# Substitutions in an antibody Fv against an mRNA interferase

The starting design was an antibody Fv whose heavy and light chains sat across several strands of an mRNA interferase and reached the neighboring loops. All structures and binding effects described here were computed, not measured.

Target: MKKGDVYEVFLDPTLGSEQSGRRPAVIISGDLANTNLNTVIVVPFTTKLKKYHNNLILNPNKKNGLSKKSEAMPIHIRSLAKERLKVKIGTLTVSEMNKIIDGLEKIIKY

Starting design: VH: QVQLVQSGAEVKKPGASVKVSCKAFGYTFTKYYIHWVRQAPGQGLEWVGWIIPKNGDTRYAQKFQGRVTMTRDTSISTAYMELSRLRSDDTAVYYCARAKLGDPLGLDSWGQGTMVTVSS VL: DIQMTQSPSSVSASVGDRVTIACQASQYVDDYLNWYQQRPGKAPQLLIYAADDLASGVPSRFSGSGSGTDFTLTINSLQPEDFATYYCQQKYQERFTFGGGTKLEIK

Computed backbone of the complex, before any changes:
Amino acid sequence: MKKGDVYEVFLDPTLGSEQSGRRPAVIISGDLANTNLNTVIVVPFTTKLKKYHNNLILNPNKKNGLSKKSEAMPIHIRSLAKERLKVKIGTLTVSEMNKIIDGLEKIIKY
Amino acid sequence: QVQLVQSGAEVKKPGASVKVSCKAFGYTFTKYYIHWVRQAPGQGLEWVGWIIPKNGDTRYAQKFQGRVTMTRDTSISTAYMELSRLRSDDTAVYYCARAKLGDPLGLDSWGQGTMVTVSS
Amino acid sequence: DIQMTQSPSSVSASVGDRVTIACQASQYVDDYLNWYQQRPGKAPQLLIYAADDLASGVPSRFSGSGSGTDFTLTINSLQPEDFATYYCQQKYQERFTFGGGTKLEIK
Repeated sequence: MKKGDVYEVFLDPTLGSEQSGRRPAVIISGDLANTNLNTVIVVPFTTKLKKYHNNLILNPNKKNGLSKKSEAMPIHIRSLAKERLKVKIGTLTVSEMNKIIDGLEKIIKY
Repeated sequence: QVQLVQSGAEVKKPGASVKVSCKAFGYTFTKYYIHWVRQAPGQGLEWVGWIIPKNGDTRYAQKFQGRVTMTRDTSISTAYMELSRLRSDDTAVYYCARAKLGDPLGLDSWGQGTMVTVSS
Repeated sequence: DIQMTQSPSSVSASVGDRVTIACQASQYVDDYLNWYQQRPGKAPQLLIYAADDLASGVPSRFSGSGSGTDFTLTINSLQPEDFATYYCQQKYQERFTFGGGTKLEIK
């Protein structure tokens, strides 16, 4: 499991407006944490596009492993037990990862 | 052309086991789940479980836990379902079907079904 | 596990009619809801995925709607080949579940 890897994940159980269910997610945690911890930090995708400002929208391709146009949802960032990550389906580029991280920073900065 | 071809009908006695095969053609076997769904005569569809052929991971419906085993052989693009300790209410047509990993699509190709009859 | 409740369990209709079939999930399933058509003696076929997207080759007289827990399949202007049993199915959890089915019969 490495930063930039896209996995199929199961997000349940959840509460309220938390993003839930089976969906693709990308690992955004650094590889030091990925190697040494039993958890990883992910940003999930949705195919019901919200088109929120600064969210990355990706077309499917062979590298990313997505099958439908998808929006990365940094607001739904989550720490997951590694058991929730079922299978690697692809990888994002460094540029795509930087866009997701930039969007997350805009959400969490003062 | 995408096709899932299942093994032939089986007649079993209560307490026996059955192993049904599902051979995949026309697509990359390791990019899809294989699901097993059964249908008793005159009844609705009942999900039995899935396997991820890429890594062998499985999930079973709660009522089948401890009685069902799903396996695969990726070298021949074939999935298997074994059901043990058969009862008369296991009489059903057993279907395999595929679903793409990471895709909102459903079970988009189905095998022809395998009739399993459990009788004394 | 999430239970899927379909209504009605059967419906009689004529060619040219409009029919609506309901499916209710016991828990939130977002749009992770599929519809299948099963003609007598045949394997089921995917009809609608993601609540409202038509599968390849499905005629435009079929439509799906809903999200969360309440879903609807609508068939406009029934054709003879539409007399079949229809199943909803959630794929939200690791363990998938089907509705009990709705049999559509010729009147």

Residues are numbered sequentially along each chain, not by an antibody convention, and the binder's are marked heavy or light.

Heavy Y33 and the backbone of heavy G102 hydrogen-bonded to target E8, while heavy L101 rested on target V87. Light Y32 and light Y92 met the backbone of target R22. Several acidic side chains paired with basic ones, including light D31 with target K48 and light E94 with target K86.

## Trial 1: heavy Y33R

Heavy Y33R was expected to give a weaker binder than the starting design and was not kept. The tyrosine, in CDR-H1, had lain against target E8 and hydrogen-bonded to it. Arginine can in principle pair with glutamate, but the variant could not be placed reliably, so its contacts offered no explanation.

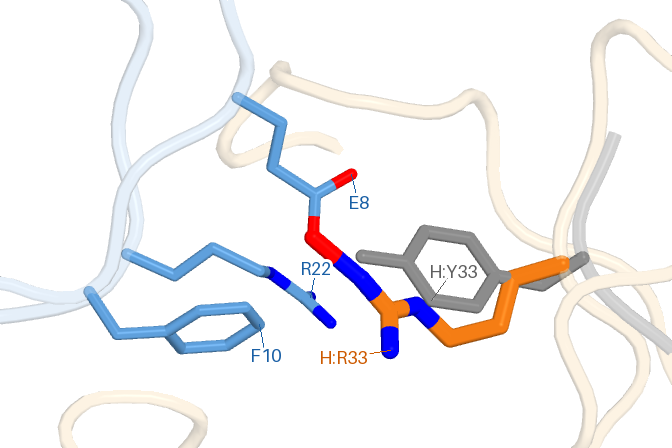
Heavy Y33R with target E8, F10 and R22, showing the old side chain in gray, the new one in orange and target residues in blue. Dashes in these pictures mark polar contacts in a single prediction; only those that persist from model to model count as bonds in the text.

## Trial 2: heavy A99D

With heavy A99D, the Fv was expected to be a stronger binder, and it became the best design so far. The alanine in CDR-H3 had made no consistent contact, whereas aspartate formed a salt bridge with target R22. The same arginine gained packing from heavy Y33 and a hydrogen bond from the backbone of heavy K100, although its backbone bond with light Y92 was lost. Giving R22 an oppositely charged partner probably accounted for the gain.

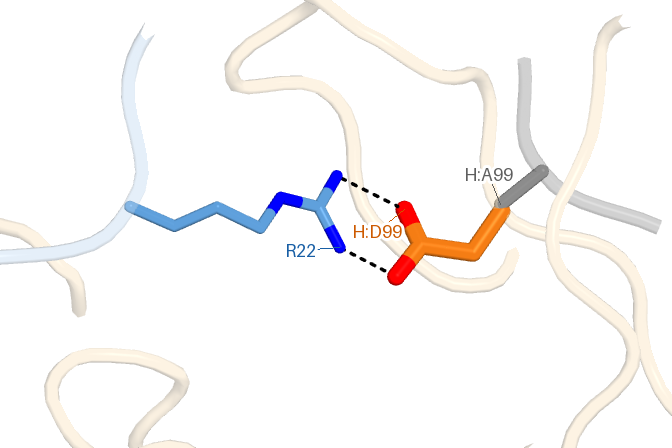
Heavy A99D with target R22.

## Trial 3: light E94F

Light E94F was expected to make a weaker binder than the best design so far, so glutamate stayed. This CDR-L3 residue had both packed against target F10 and formed a salt bridge with target K86. Phenylalanine could suit the aromatic neighbor but could not pair with the charge. That loss was a plausible cause, though no dependable structure was available to support it.

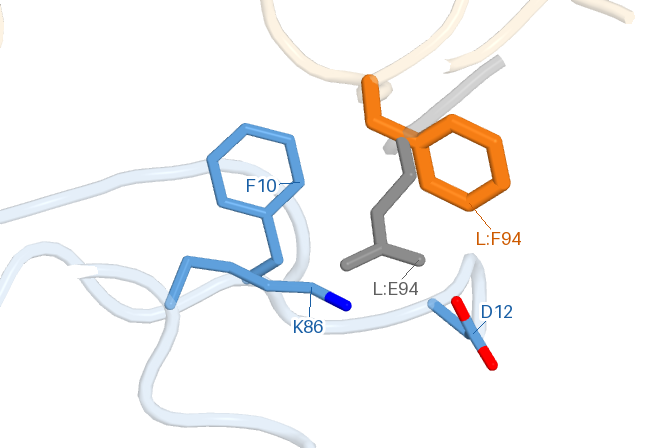
Light E94F with target F10, D12 and K86.

## Trial 4: light Q93S

Predicted binding was about the same after light Q93S, and the substitution was not carried forward. Glutamine in CDR-L3 had hydrogen-bonded to D12 in a target loop, while the shorter serine only grazed target D12 and F10. The bond apparently contributed little, as is common when water can satisfy the same polar groups.

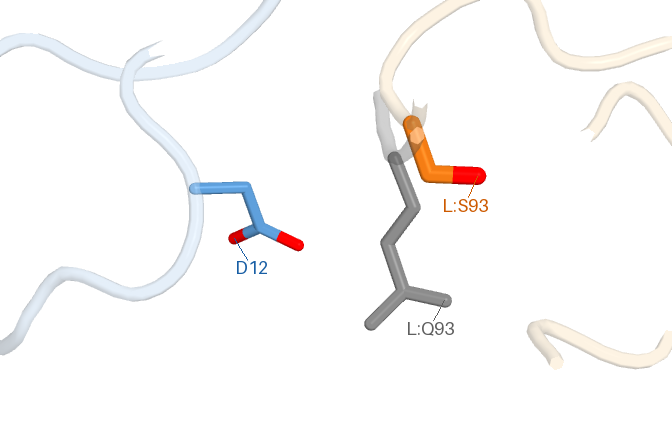
Light Q93S with target D12.

## Trial 5: heavy L101V

A stronger binder was expected from heavy L101V, which joined heavy A99D in the best design so far. Leucine and valine both packed against target E8 and V87, so the differences in contacts lay elsewhere. The backbone of heavy G102 gained a hydrogen bond to target S67, light D30 paired with target K48, and light Y92 recovered its backbone bond with target R22. Some heavy-chain packing on target F10 and V87 was lost. The smaller side chain may have let CDR-H3 and its neighbors settle more favorably.

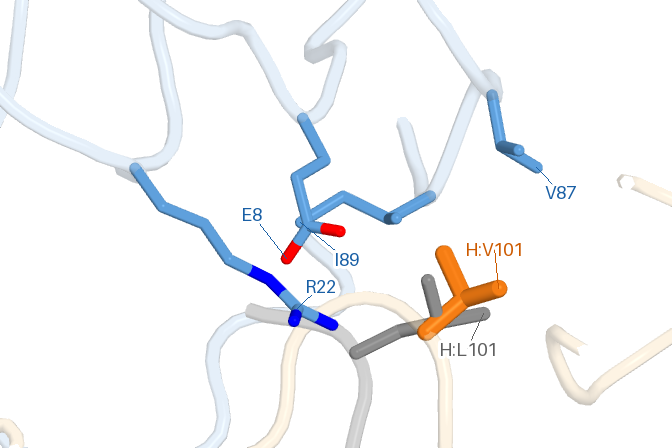
Heavy L101V with target E8, R22, V87 and I89.

## Trial 6: heavy D99I

The heavy D99I variant was expected to be a much weaker binder, and aspartate was retained. Isoleucine replaced the carboxylate that had paired with target R22 with a branched hydrocarbon. Its placement was uncertain, but the result agreed with the earlier comparison to alanine: a negative charge seemed to serve this position better than a nonpolar group.

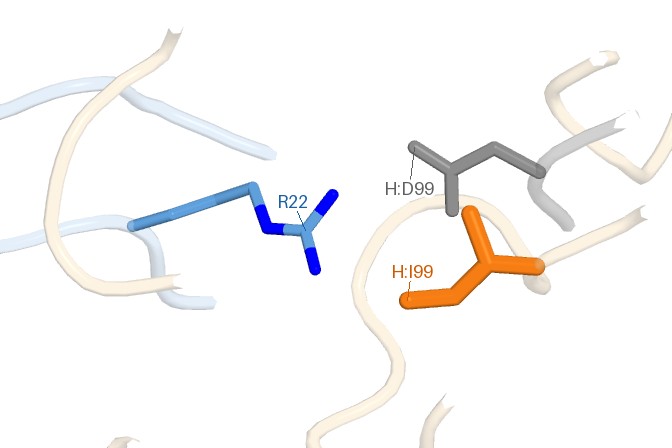
Heavy D99I with target R22.

## Trial 7: light D31Y

Light D31Y was expected to produce a much weaker binder and was set aside. In the best design so far, this CDR-L1 aspartate only brushed target K48. Tyrosine packed against that lysine and hydrogen-bonded to target T46, but the salt bridge from neighboring light D30 to target K48 disappeared, as did packing of heavy W50 on target K86. The ring may have disturbed its neighbors while removing negative charge from beside a basic patch.

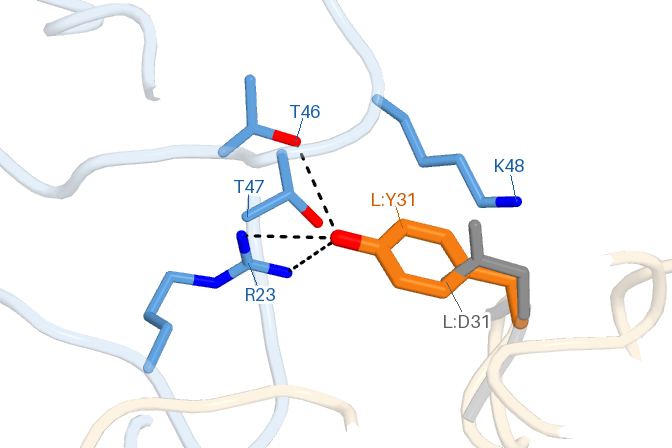
Light D31Y with target R23, T46, T47 and K48, the old binder overlaid on the new pose.

## Trial 8: light E94V

A much weaker binder was expected with light E94V, so glutamate again stayed. Valine preserved the packing on target F10 but gave up the salt bridge to target K86. Heavy D57 paired with that lysine instead, while hydrogen bonds from heavy G102 to target S67 and from light Y32 to target R22 were lost. Together with light E94F, this suggested that a nonpolar side chain could not replace the acid here.

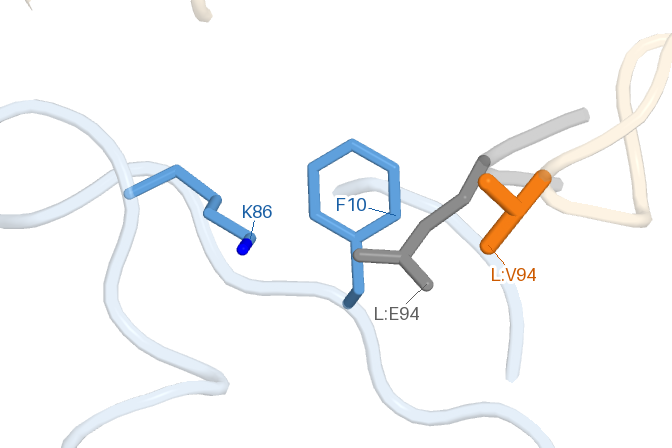
Light E94V with target F10 and K86.

## Trial 9: heavy Y33F

The Fv carrying heavy Y33F was expected to be a much weaker binder and was not retained. Removing the tyrosine hydroxyl eliminated the hydrogen bond to target E8, and the remaining ring packed against target F10 and R22. The salt bridge between light D30 and target K48 also vanished. So large an effect from one oxygen pointed to an important role for the hydroxyl.

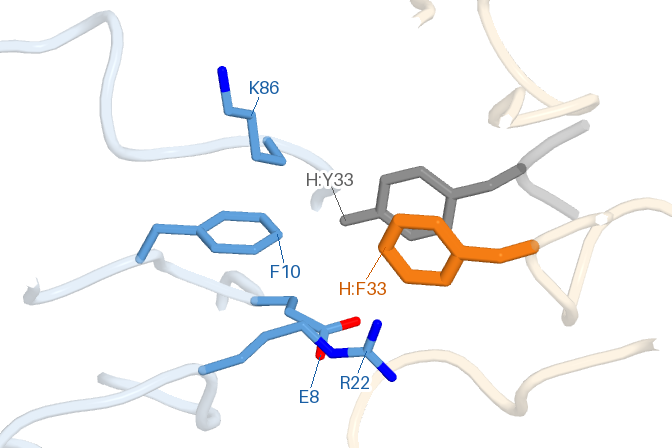
Heavy Y33F with target E8, F10, R22 and K86.

## Trial 10: heavy Y33K

Heavy Y33K was expected to yield a much weaker binder, leaving the best design so far unchanged. Lysine offered a flexible, positive side chain in place of the rigid ring that had presented a hydroxyl to target E8. As with arginine, no trustworthy arrangement emerged. An opposite charge alone seemed insufficient to replace the tyrosine.

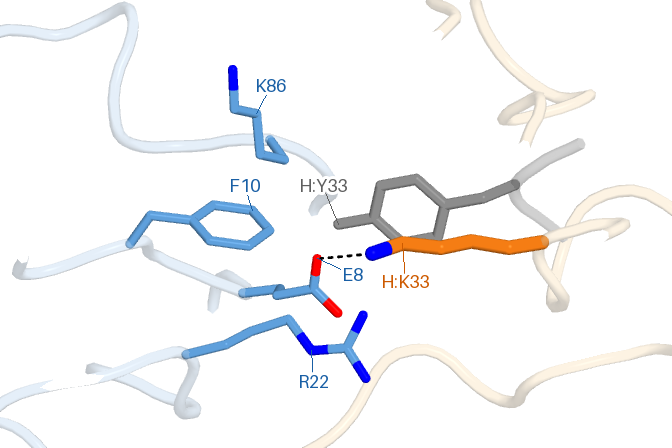
Heavy Y33K with target E8, F10, R22 and K86.

## Trial 11: heavy V101I

After heavy V101I, the design was expected to be a weaker binder, and valine was kept. Isoleucine contacted the same target residues, E8 and V87. Nearby, heavy K54 and heavy N55 gained hydrogen bonds to the target backbone, while heavy W50 and heavy I52 lost packing on target K86 and V87, respectively. Since both leucine and isoleucine ranked below valine, the site probably favored the smaller volume.

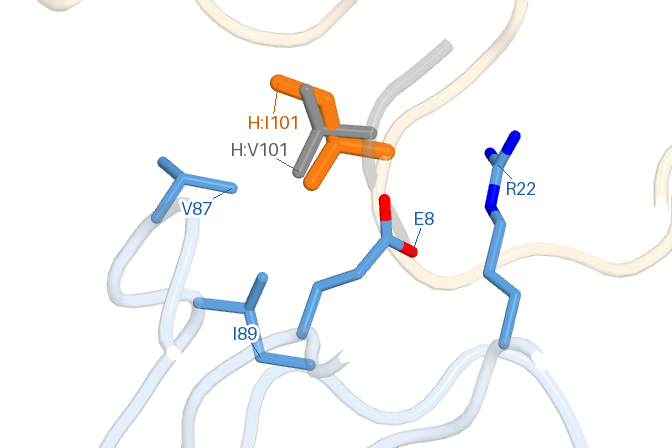
Heavy V101I with target E8, R22, V87 and I89.

## Trial 12: heavy Y33N

For heavy Y33N, the expectation was a much weaker binder, and tyrosine remained. Asparagine can donate a hydrogen bond, but it is far shorter and has no ring. It may have been unable to reach target E8 as tyrosine had, although the modelled complex was too uncertain to show this.

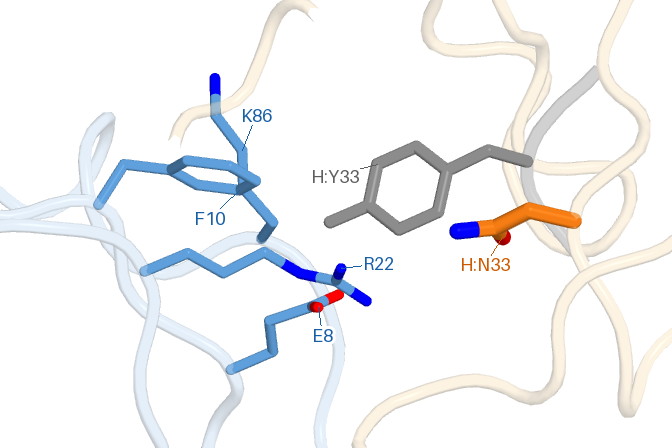
Heavy Y33N with target E8, F10, R22 and K86.

## Trial 13: heavy G102I

Heavy G102I was expected to make the Fv a much weaker binder and was dropped. Isoleucine kept the glycine's backbone hydrogen bonds to target E8 and S67 and added packing on target E8, P24 and I89. However, the backbone of heavy K100 lost its bond to target R22. Glycine permits conformations that a β-branched residue resists, so strain or crowding in CDR-H3 may have outweighed the added contact.

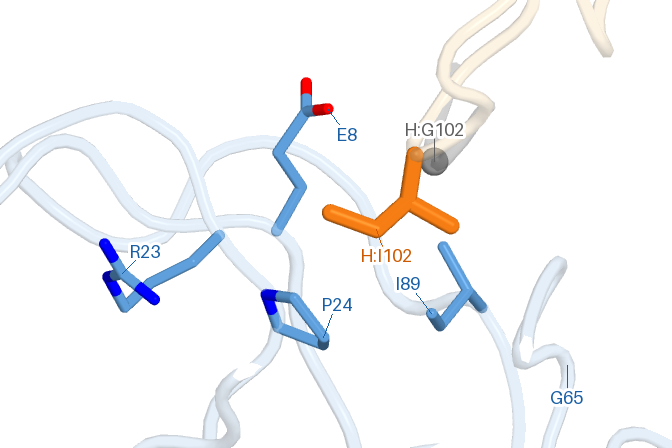
Heavy G102I with target E8, R23, P24, G65 and I89.

## Trial 14: heavy Y33H

With heavy Y33H, a much weaker binder was expected, and the substitution was not adopted. Histidine still hydrogen-bonded to target E8 and also packed against it. Contacts shifted elsewhere: heavy W50 moved from target K86 to F10, heavy I52 left target V87, and heavy D103 replaced heavy G102 in bonding to target S67. These exchanges did not clearly explain the size of the effect. A bond to target E8 was apparently not enough without tyrosine's particular reach and shape.

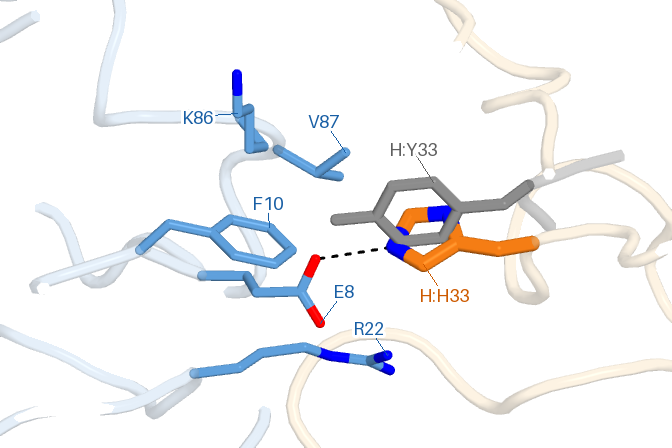
Heavy Y33H with target E8, F10, R22, K86 and V87.

## Trial 15: light K91Q

The light K91Q variant was expected to be a much stronger binder and became the best design so far. The CDR-L3 lysine had pressed against target R22, bringing two positive charges together, whereas neutral glutamine made only marginal contact. Heavy P104 now packed on that arginine and heavy N55 bonded to the backbone of target K86, while heavy V101 lost its packing on target E8. Relief of charge repulsion was the likeliest source of the gain.

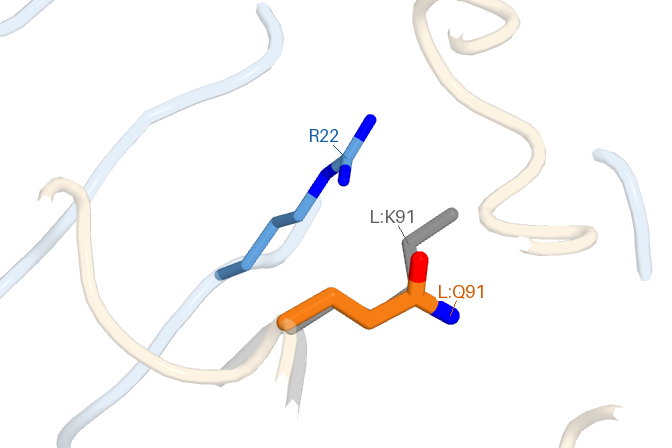
Light K91Q with target R22.

## The design with heavy A99D, heavy L101V and light K91Q

The best design overall carried these three substitutions. It was expected to be a much stronger binder than the starting design, and its interface was predicted with confidence.

Final design: VH: QVQLVQSGAEVKKPGASVKVSCKAFGYTFTKYYIHWVRQAPGQGLEWVGWIIPKNGDTRYAQKFQGRVTMTRDTSISTAYMELSRLRSDDTAVYYCARDKVGDPLGLDSWGQGTMVTVSS VL: DIQMTQSPSSVSASVGDRVTIACQASQYVDDYLNWYQQRPGKAPQLLIYAADDLASGVPSRFSGSGSGTDFTLTINSLQPEDFATYYCQQQYQERFTFGGGTKLEIK

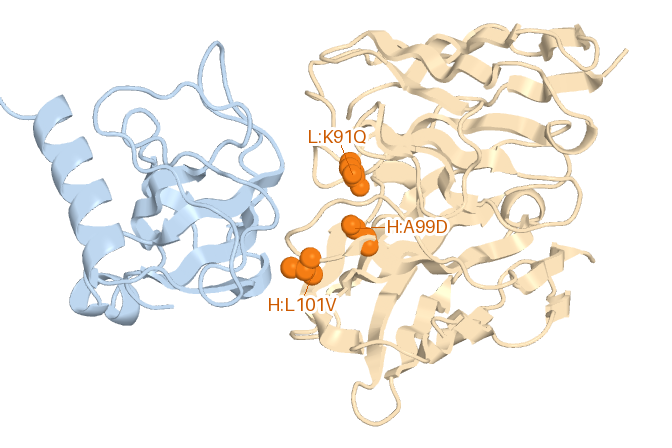
The final complex, with the target in pale blue, the binder in pale orange and side chains that differ from the start as orange spheres.

## What the predictions favored

Around target R22, the predictions favored aspartate at heavy 99 and neutral glutamine over lysine at light 91, with light Y32 and light Y92 holding the arginine's backbone. Near target E8 and V87, they favored tyrosine at heavy 33 over every replacement tried, compact valine at heavy 101 and glycine at heavy 102. Acidic side chains were preferred at light 94, facing target K86, and at light 31, near target K48, while light 93 tolerated serine.

The changes to avoid were placing a positive charge beside target R22, exchanging those acids for nonpolar or aromatic groups, replacing heavy Y33, and adding bulk at heavy 101 or 102, even where the larger side chain made new contacts.